The target is a bacterial glucosyl-3-phosphoglycerate phosphatase.

Target sequence: MNHLLTLDQLANRYFIMRHGQSLANLQQVIVSHPQNGVDAYGLSEQGVTQVRESVQSSSRLDSKLLIVSSDFKRARESAQIAGELLGSSNPLQFDERLRERNFGEWELTPDSAYPLIWAGDEINPDNDEKGVESPNQVMARVTALVCEYEEKISGVTMLLISHGDALQILQTAFSKQCASEHRRQQHLETAEIRALSLSKNIC

Starting antibody Fv, numbered sequentially along each chain: VH: QVQLQQPGAELVMPGASVKLSCKASGYTFTKNRMHWVKQRPGEGLEWIGEINTRTDYVNDNQKFKGKATLTVDKSSSTAYMQLSSLTSEDSAVYYCARKSDSVDLGNALGYWGQGTSVTVSS VL: DIQMTQSPSSLSASLGGKVTITCKASQDIEEDLAWYQHKPGKGPRLLIHYANRLEPGIPSRFSGSGSGRDYSFSISNLEPVDIATYYCLQEFELFTFGAGTKLELK

Structure prediction before any mutation:
């Protein structure tokens, strides 16, 4: 369910950032379960550098932003760096709804499985084979988070720090496209910061 | 009361350098970027660049690369812009500016210094 | 680099009248646009931010509108104090001023 379909306009400004390169990226393994990702697989040395460079060069974020991050170690570390560099006045917030898509039985297997999973997603946005969290399930939780903030605050610049599939699906939701379309969004690189705009067009 | 204090005028020789100051008060200096804007006589406003007063990171207009160098002194809450290799094209009023506290979305510059008039004598 | 095309370069209008100034961006700037008043010998004065949000203390006869690439600024019930040069500023990617519009009264 795309909770953003009930919105005509946004009261807040939203930016997303994919975590920097992680040890999971270096090892080329899927880390998507909280038992593995919350306390392990943090940023690589290059990942720290990526986050620092991306945040420092951003001209659109300032100290008044609100940072909301996945609690996975790689995202949490990215959020800590961003908060320090921007001098954020608000405490970092963590929300489990920003966790990576759970890849079920693919957990801790090679990340070469992603194209197979994504091919299934294009055919069926409720694809949950091998216990994978479907694109529609991810869309429901990430859009619920945005709608909650749209109800409770206004006039705030927000930085949402999360993961590859979660953010591809969130971008799809802002474009008001079906969750099966998440691979049609421009690929979000590690540590890349991107602004989100709510589409006025319903597909 | 946010205030940005600039000297009124500078008279300088061609080929020399000048370092313009902008002393900030009434807010936490490291919580806001500082911007610099140029206006030549009879011409429009031109953005030079911004400096993140916390990290010293500079985003600038490529037109001013090599001409303007932005720095800060956190202990005195002062931003600086050094103009090098001065020519008559550098004769202008130079403003420092900061995002307004009333701006809730966007980064519009609402606090401005009085400007420093730089004259490059021939 | 984002370019801003501001029109017209100058205007003449009567007291009590209405004027409209436009700015067109070279790309979508997502309403990250401000309007400024500039009088000789003074620093620029912020009038409107985020395309249409009036700054505190600015009279309601000033207004802004637009989205995407196309933005407009209007002054109604013109007063002698409105004689100035007006600028748009995009703040979406770095900062770019429009060329300015000089307002004169007839």
């Amino acid at each position: 369910m795309n909770h953003l379909l009930t919105l005509d306009q946004l009261a807040n400004r939203y930016f997303i950032m994919r975590h920097g390169q992680s040890l999971a990226n270096l090892q080329q393994v899927i880390v998507s379960h909280p038992q593995n990702g919350v306390d392990a697989y943090g940023l690589s040395e290059q990942g720290v550098t990526q986050v620092r460079e991306s945040v420092q060069s951003s001209s659109r974020l300032d100290s008044k932003l609100l940072i909301v991050s996945s609690d996975f170690k790689r995202a949490r570390e990215s959020a800590q760096i961003a908060g320090e560099l921007l001098g954020s006045s608000n405490p970092l917030q963590f929300d489990e709804r920003l966790r990576e898509r759970n890849f079920g039985e693919w957990e801790l297997t090679p990340d070469s499985a992603y194209p197979l999973i994504w091919a299934g997603d294009e055919i069926n946005p409720d694809n949950d084979e091998k216990g994978v969290e479907s694109p529609n399930q991810v869309m429901a939780r990430v859009t619920a988070l945005v709608c909650e903030y749209e109800e409770k605050i206004s006039g705030v610049t927000m930085l949402l720090i999360s993961h590859g599939d979660a953010l591809q699906i969130l971008q799809t939701a802002f474009s008001k496209q079906c969750a099966s379309e998440h691979r049609r969004q421009q690929h979000l690189e590690t540590a890349e910061i991107r602004a989100l705009s709510l589409s006025k067009n319903i597909c | 009361q946010v205030q940005l204090q600039q000297p009124g005028a500078e008279l300088v020789m061609p080929g020399a350098s000048v370092k313009l100051s902008c002393k900030a008060s009434g807010y936490t200096f490291t919580k806001n970027r500082m911007h610099w804007v140029k206006q030549r006589p009879g011409e429009g406003l031109e953005w030079i660049g911004e400096i993140n007063t916390r990290t010293d990171y500079v985003n600038d207009n490529q037109k001013f690369k090599g001409k303007a160098t932005l720095t800060v002194d956190k202990s005195s809450s002062t931003a600086y812009m050094q103009l090098s290799s001065l020519t008559s094209e550098d004769s202008a009023v130079y403003y420092c500016a900061r995002k307004s506290d009333s701006v809730d979305l966007g980064n519009a510059l609402g606090y401005w210094g009085q400007g420093t008039s730089v004259t490059v004598s021939s | 680099d984002i370019q801003m095309t501001q029109s017209p370069s100058s205007l003449s209008a009567s007291l009590g009248g209405k004027v409209t100034i436009t700015c067109k961006a070279s790309q979508d700037i997502e309403e990250d646009l401000a309007w400024y008043q500039h009088k000789p010998g003074k620093g620029p004065r912020l009038l409107i931010h985020y395309a249409n949000r009036l700054e505190p203390g600015i009279p309601s006869r000033f207004s802004g509108s637009g989205s995407g690439r196309d933005y407009s600024f209007s002054i109604s019930n013109l007063e002698p104090v409105d004689i100035a040069t007006y600028y748009c500023l995009q703040e979406f990617e770095l900062f770019t001023f429009g060329a300015g519009t000089k307002l004169e009264l007839k």

All structures and changes in binding described here come from computation, not measurement.

What happens on changing heavy-chain arginine 33 to leucine, light-chain aspartate 32 to glutamate and light-chain leucine 94 to proline?

Prediction: The variant binds far more weakly than the starting design, the first incumbent. Heavy-chain Arg33, in CDR-H1, hydrogen-bonds to the backbone of target Ser58 and Leu61, which leucine's side chain cannot do. Light-chain Asp32 forms salt bridges with target Arg13 and Arg60, while Leu94 only grazes target Ser59. The variant has no reliable pose, and no single change can be blamed.

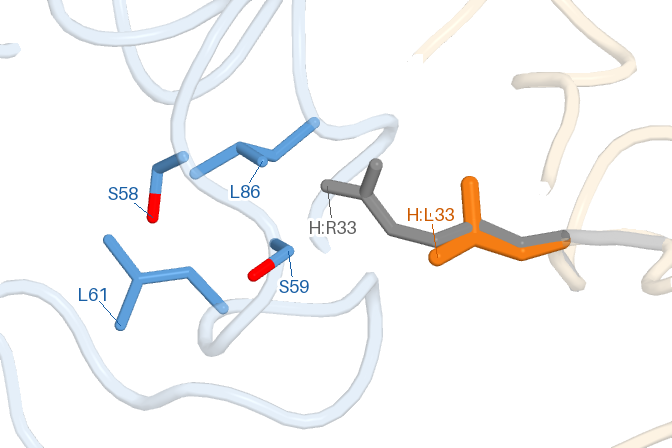
Heavy-chain arginine 33 to leucine, overlaid on the earlier pose near target Ser58 and Leu61, with the old side chain gray, the new orange and the target blue. Throughout, dashed lines are the polar contacts of just the one model drawn; the text counts only contacts that most of the models share.

Does changing heavy-chain leucine 105 to phenylalanine matter?

Prediction: Binding is about the same, and the incumbent stays. Both hydrophobic side chains rest against target Arg13 and Gly155, so this CDR-H3 position seems to tolerate a ring. Heavy-chain Asn107 gains a hydrogen bond to the target's Ser59 backbone, without evident benefit.

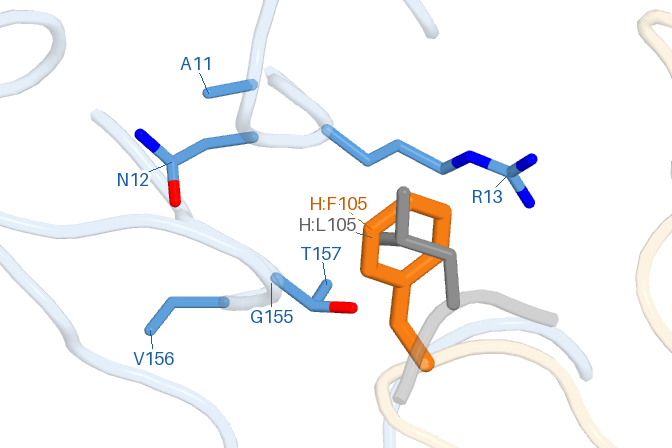
Heavy-chain leucine 105 to phenylalanine beside target Arg13 and Gly155.

What about heavy-chain arginine 33 to tyrosine, heavy-chain tyrosine 57 to asparagine and light-chain aspartate 32 to tryptophan?

Prediction: This is a much poorer predicted binder, with no dependable pose. Rings replace two charged side chains that bond to the target, and the heavy-chain Tyr57 ring, which lies against target Gln56 and Ser57, is removed. Any of these could contribute.

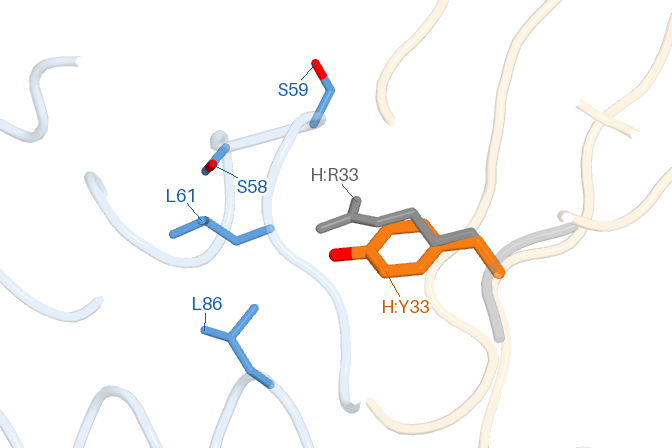
Heavy-chain arginine 33 to tyrosine, overlaid on the earlier pose near target Ser58 and Leu61.

How does the design fare with heavy-chain aspartate 104 to proline, heavy-chain asparagine 107 to methionine and light-chain phenylalanine 92 to tyrosine?

Prediction: Affinity increases, and this variant becomes the incumbent. Heavy-chain Met107 packs against target Arg60 and Asp62, which asparagine only brushed. Heavy-chain Pro104 keeps the contact with target Gly155, and neighbouring Leu105 now reaches target Val156. Light-chain Tyr92 retains the packing and backbone hydrogen bond to target Arg60. Fuller CDR-H3 packing is a plausible cause, though no change is isolated.

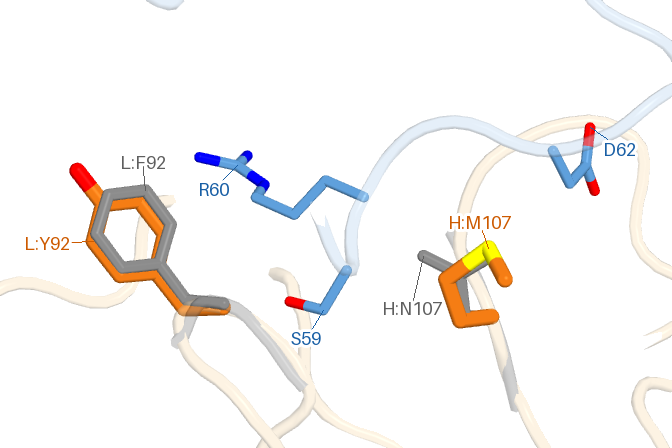
Heavy-chain asparagine 107 to methionine and light-chain phenylalanine 92 to tyrosine, with target Arg60 and Asp62.

What follows from heavy-chain tyrosine 57 to phenylalanine, heavy-chain aspartate 101 to glutamate and light-chain tyrosine 92 to phenylalanine?

Prediction: The variant binds far worse, and its pose is uncertain. Two rings lose their hydroxyls, and heavy-chain Asp101, which pairs with target Lys64, is lengthened. Light-chain Phe92 was accommodated in the starting design, so suspicion leans toward the heavy-chain changes.

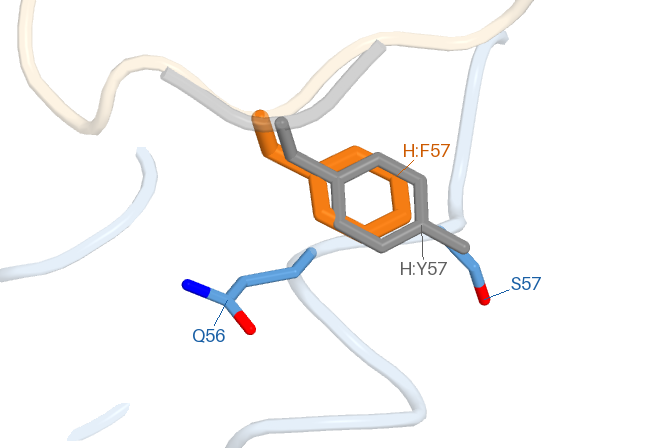
Heavy-chain tyrosine 57 to phenylalanine, overlaid on the earlier pose beside target Gln56 and Ser57.

What if the heavy chain takes arginine 33 to lysine, asparagine 59 to serine and proline 104 to isoleucine?

Prediction: Affinity decreases, so the incumbent stands. Heavy-chain Lys33 keeps the bond to target Ser58 but not Leu61. The shorter heavy-chain Ser59 loses asparagine's hydrogen bond to the target's Ser57 backbone. Heavy-chain Ile104 still meets target Gly155, but neighbouring Leu105 leaves target Val156. This variant alone cannot show which loss matters.

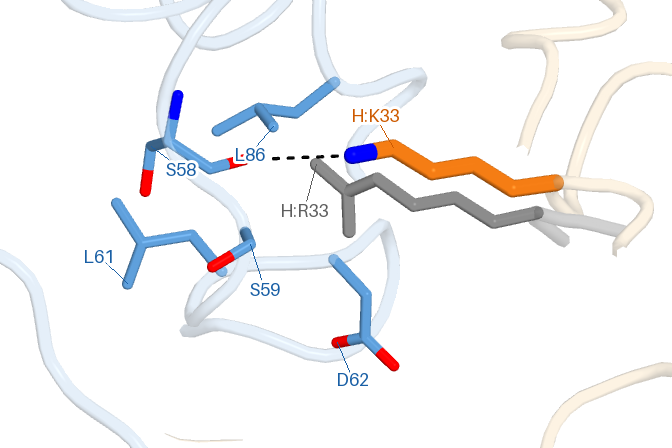
Heavy-chain arginine 33 to lysine near target Ser58 and Leu61.

What does heavy-chain lysine 31 to leucine do?

Prediction: Binding is much weaker. In CDR-H1, Lys31 packs against target Ser63, bonds to it through its own backbone, and hydrogen-bonds to the target's Gly87 backbone. With leucine the antibody adopts a different pose, placing this residue against target Glu53. The lysine's amino group probably helps fix the original orientation.

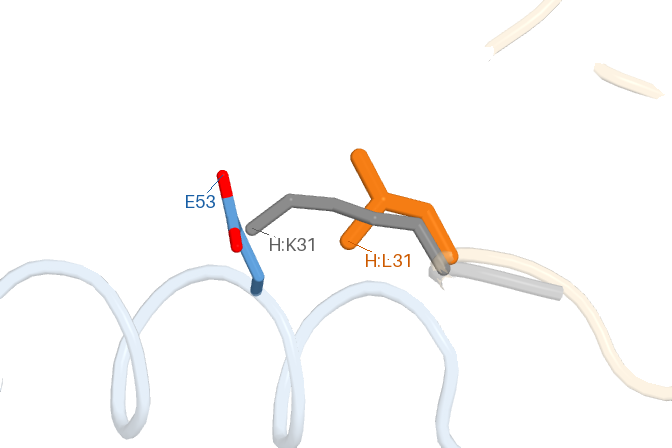
Heavy-chain lysine 31 to leucine near target Glu53, with the old binder overlaid on the new pose.

And heavy-chain proline 104 to tyrosine?

Prediction: Affinity is essentially unchanged, and proline is kept. Tyrosine trades contact with target Gly155 for packing against target Lys64 and a backbone hydrogen bond to target Thr157. Heavy-chain Asp101 gains a backbone bond to target Lys64, while heavy-chain Leu105 loses target Val156. The gains and losses appear to cancel.

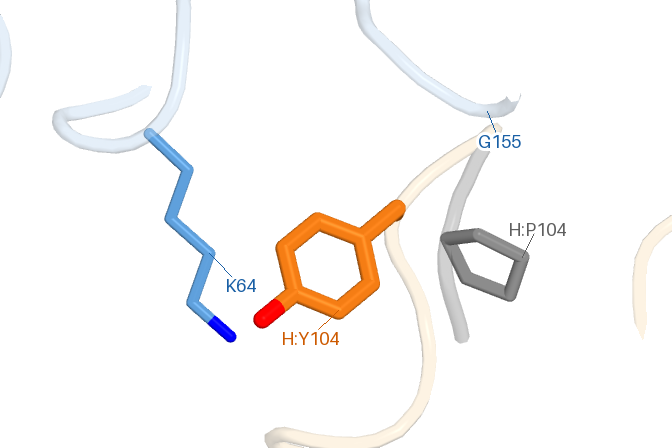
Heavy-chain proline 104 to tyrosine, with target Lys64 and Gly155.

What comes of arginine 33 to lysine, tyrosine 57 to histidine and methionine 107 to serine, all in the heavy chain?

Prediction: The variant binds far more weakly and cannot be placed with confidence. Lys33 has already appeared in a bound pose, so shrinking the side chains that cover target Gln56, Ser57, Arg60 and Asp62 is the likelier cause.

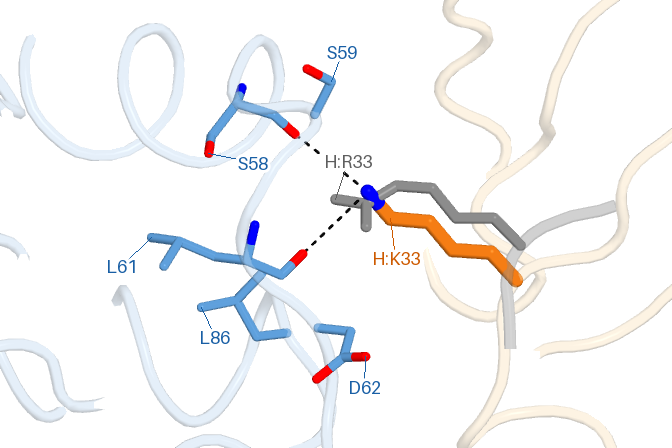
Heavy-chain arginine 33 to lysine, with target Ser58, Ser59 and Leu61.

How does heavy-chain arginine 33 to lysine fare alone?

Prediction: It is a better predicted binder and the new incumbent. Lysine keeps the hydrogen bond to the target's Ser58 backbone but gives up target Leu61 and Ser59, so the contacts do not explain the gain. The result does suggest that the earlier Lys33 variants suffered from their accompanying changes.

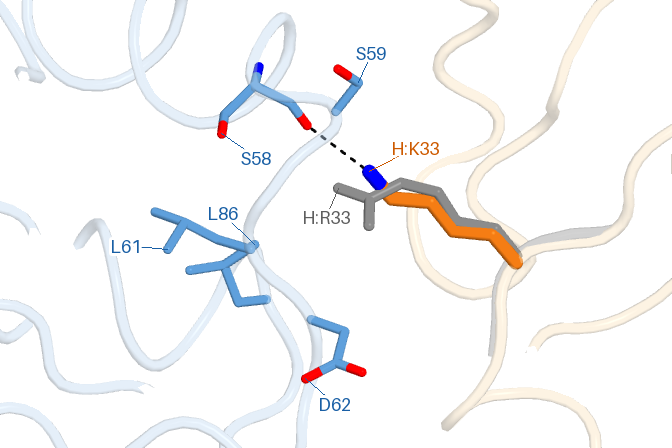
Heavy-chain arginine 33 to lysine beside the target's Ser58 to Asp62 loop.

What is the effect of heavy-chain lysine 99 to arginine, light-chain glutamate 30 to aspartate and light-chain glutamate 93 to asparagine?

Prediction: The variant binds more tightly and takes over as incumbent. Heavy-chain Arg99 keeps the salt bridge to target Asp62 and adds packing, despite nearing the positive target Lys64. Light-chain Asp30 still bonds to target Ser197, and light-chain Asn93 still only skims target Ser59. Heavy-chain Lys33 and Asn52 gain bonds to the target backbone at Leu61 and Leu85 respectively, and heavy-chain Glu50 meets target Ser59. The credit cannot be divided among the three changes.

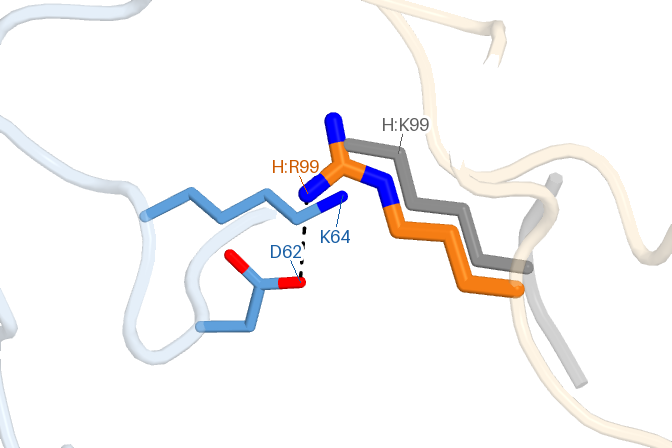
Heavy-chain lysine 99 to arginine, with target Asp62 and Lys64.

What happens with heavy-chain lysine 33 to tyrosine?

Prediction: Affinity falls sharply, and no trustworthy pose remains. A rigid ring probably cannot reach the backbone carbonyls of target Ser58 and Leu61 as flexible, positive lysine and arginine can.

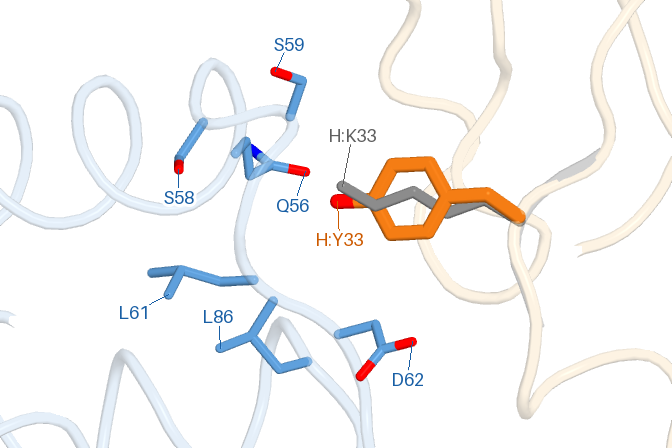
Heavy-chain lysine 33 to tyrosine, overlaid on the earlier pose near target Ser58 and Leu61.

What about heavy-chain aspartate 101 to asparagine, light-chain aspartate 32 to serine and light-chain tyrosine 92 to aspartate?

Prediction: The variant binds worse and is set aside. Neutral heavy-chain Asn101 loses the salt bridge to target Lys64, and light-chain Ser32 offers only a hydrogen bond to target Arg13. Light-chain Asp92 pairs with that arginine and light-chain Tyr50 packs against it, but positions 32 and 92 both abandon target Arg60. Heavy-chain Asn59 also loses a bond to the target's Gln56 backbone. The new contacts apparently fail to compensate.

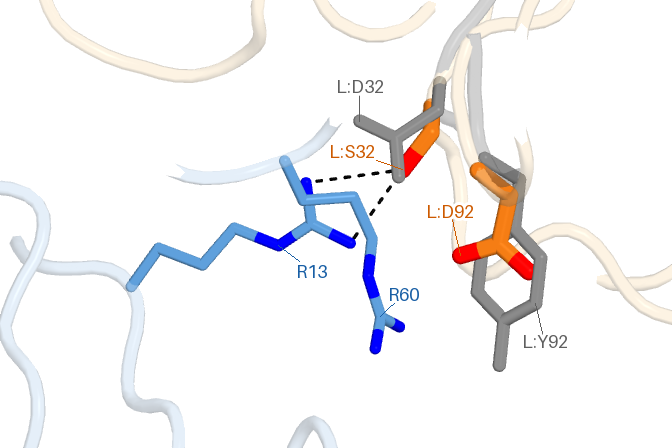
Light-chain tyrosine 92 to aspartate and aspartate 32 to serine, with target Arg13 and Arg60.

What does changing heavy-chain arginine 99 to glutamate bring?

Prediction: This is a far poorer predicted binder. The salt bridge to target Asp62 gives way to two neighbouring negative charges, which likely repel. Heavy-chain Lys31 and Asn52 lose their bonds to target Gly87 and Leu85, and a new backbone bond from heavy-chain Ser100 to target Lys64 does not make up the difference.

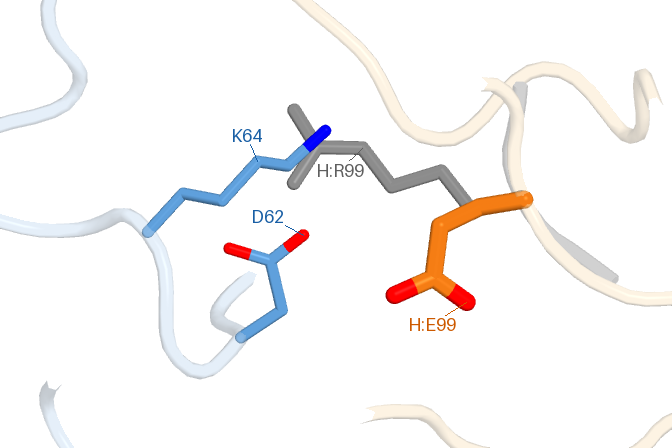
Heavy-chain arginine 99 to glutamate, with target Asp62 and Lys64.

The best design carries forward heavy-chain Lys33, Arg99, Pro104 and Met107, and light-chain Asp30, Tyr92 and Asn93. It is predicted to bind far better than the starting design, with a confidently modelled interface.

Final sequence: VH: QVQLQQPGAELVMPGASVKLSCKASGYTFTKNKMHWVKQRPGEGLEWIGEINTRTDYVNDNQKFKGKATLTVDKSSSTAYMQLSSLTSEDSAVYYCARRSDSVPLGMALGYWGQGTSVTVSS VL: DIQMTQSPSSLSASLGGKVTITCKASQDIDEDLAWYQHKPGKGPRLLIHYANRLEPGIPSRFSGSGSGRDYSFSISNLEPVDIATYYCLQEYNLFTFGAGTKLELK

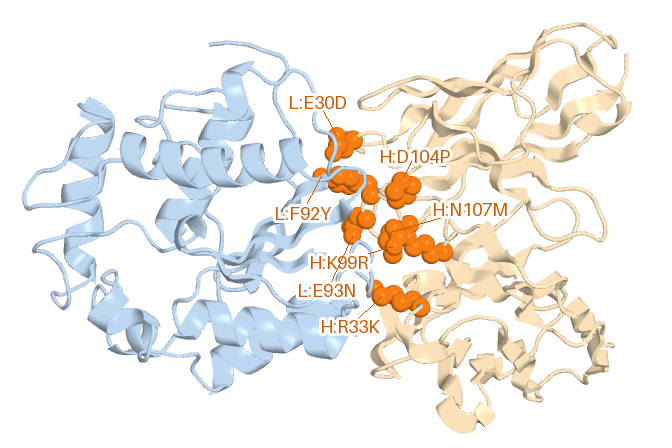
The final complex, with the target pale blue, the binder pale orange and the changed side chains as orange spheres.

The predictions favor a binder that grips the target's Ser58 to Lys64 loop and its surroundings. In the heavy chain, that means lysines at 31 and 33 to bond to the target backbone, and a positive residue at 99 for target Asp62. Evidence from combined changes also supports heavy-chain Tyr57 and Asn59 against target Gln56 and Ser57, heavy-chain Asp101 for target Lys64, and light-chain Asp32 for target Arg13 and Arg60. Heavy-chain Met107 and a ring at light-chain 92 cover target Arg60.

Heavy-chain 104 tolerates proline or tyrosine, and 105 leucine or phenylalanine. The predictions disfavor leucine at heavy-chain 31, tyrosine at heavy-chain 33, and a negative charge facing target Asp62.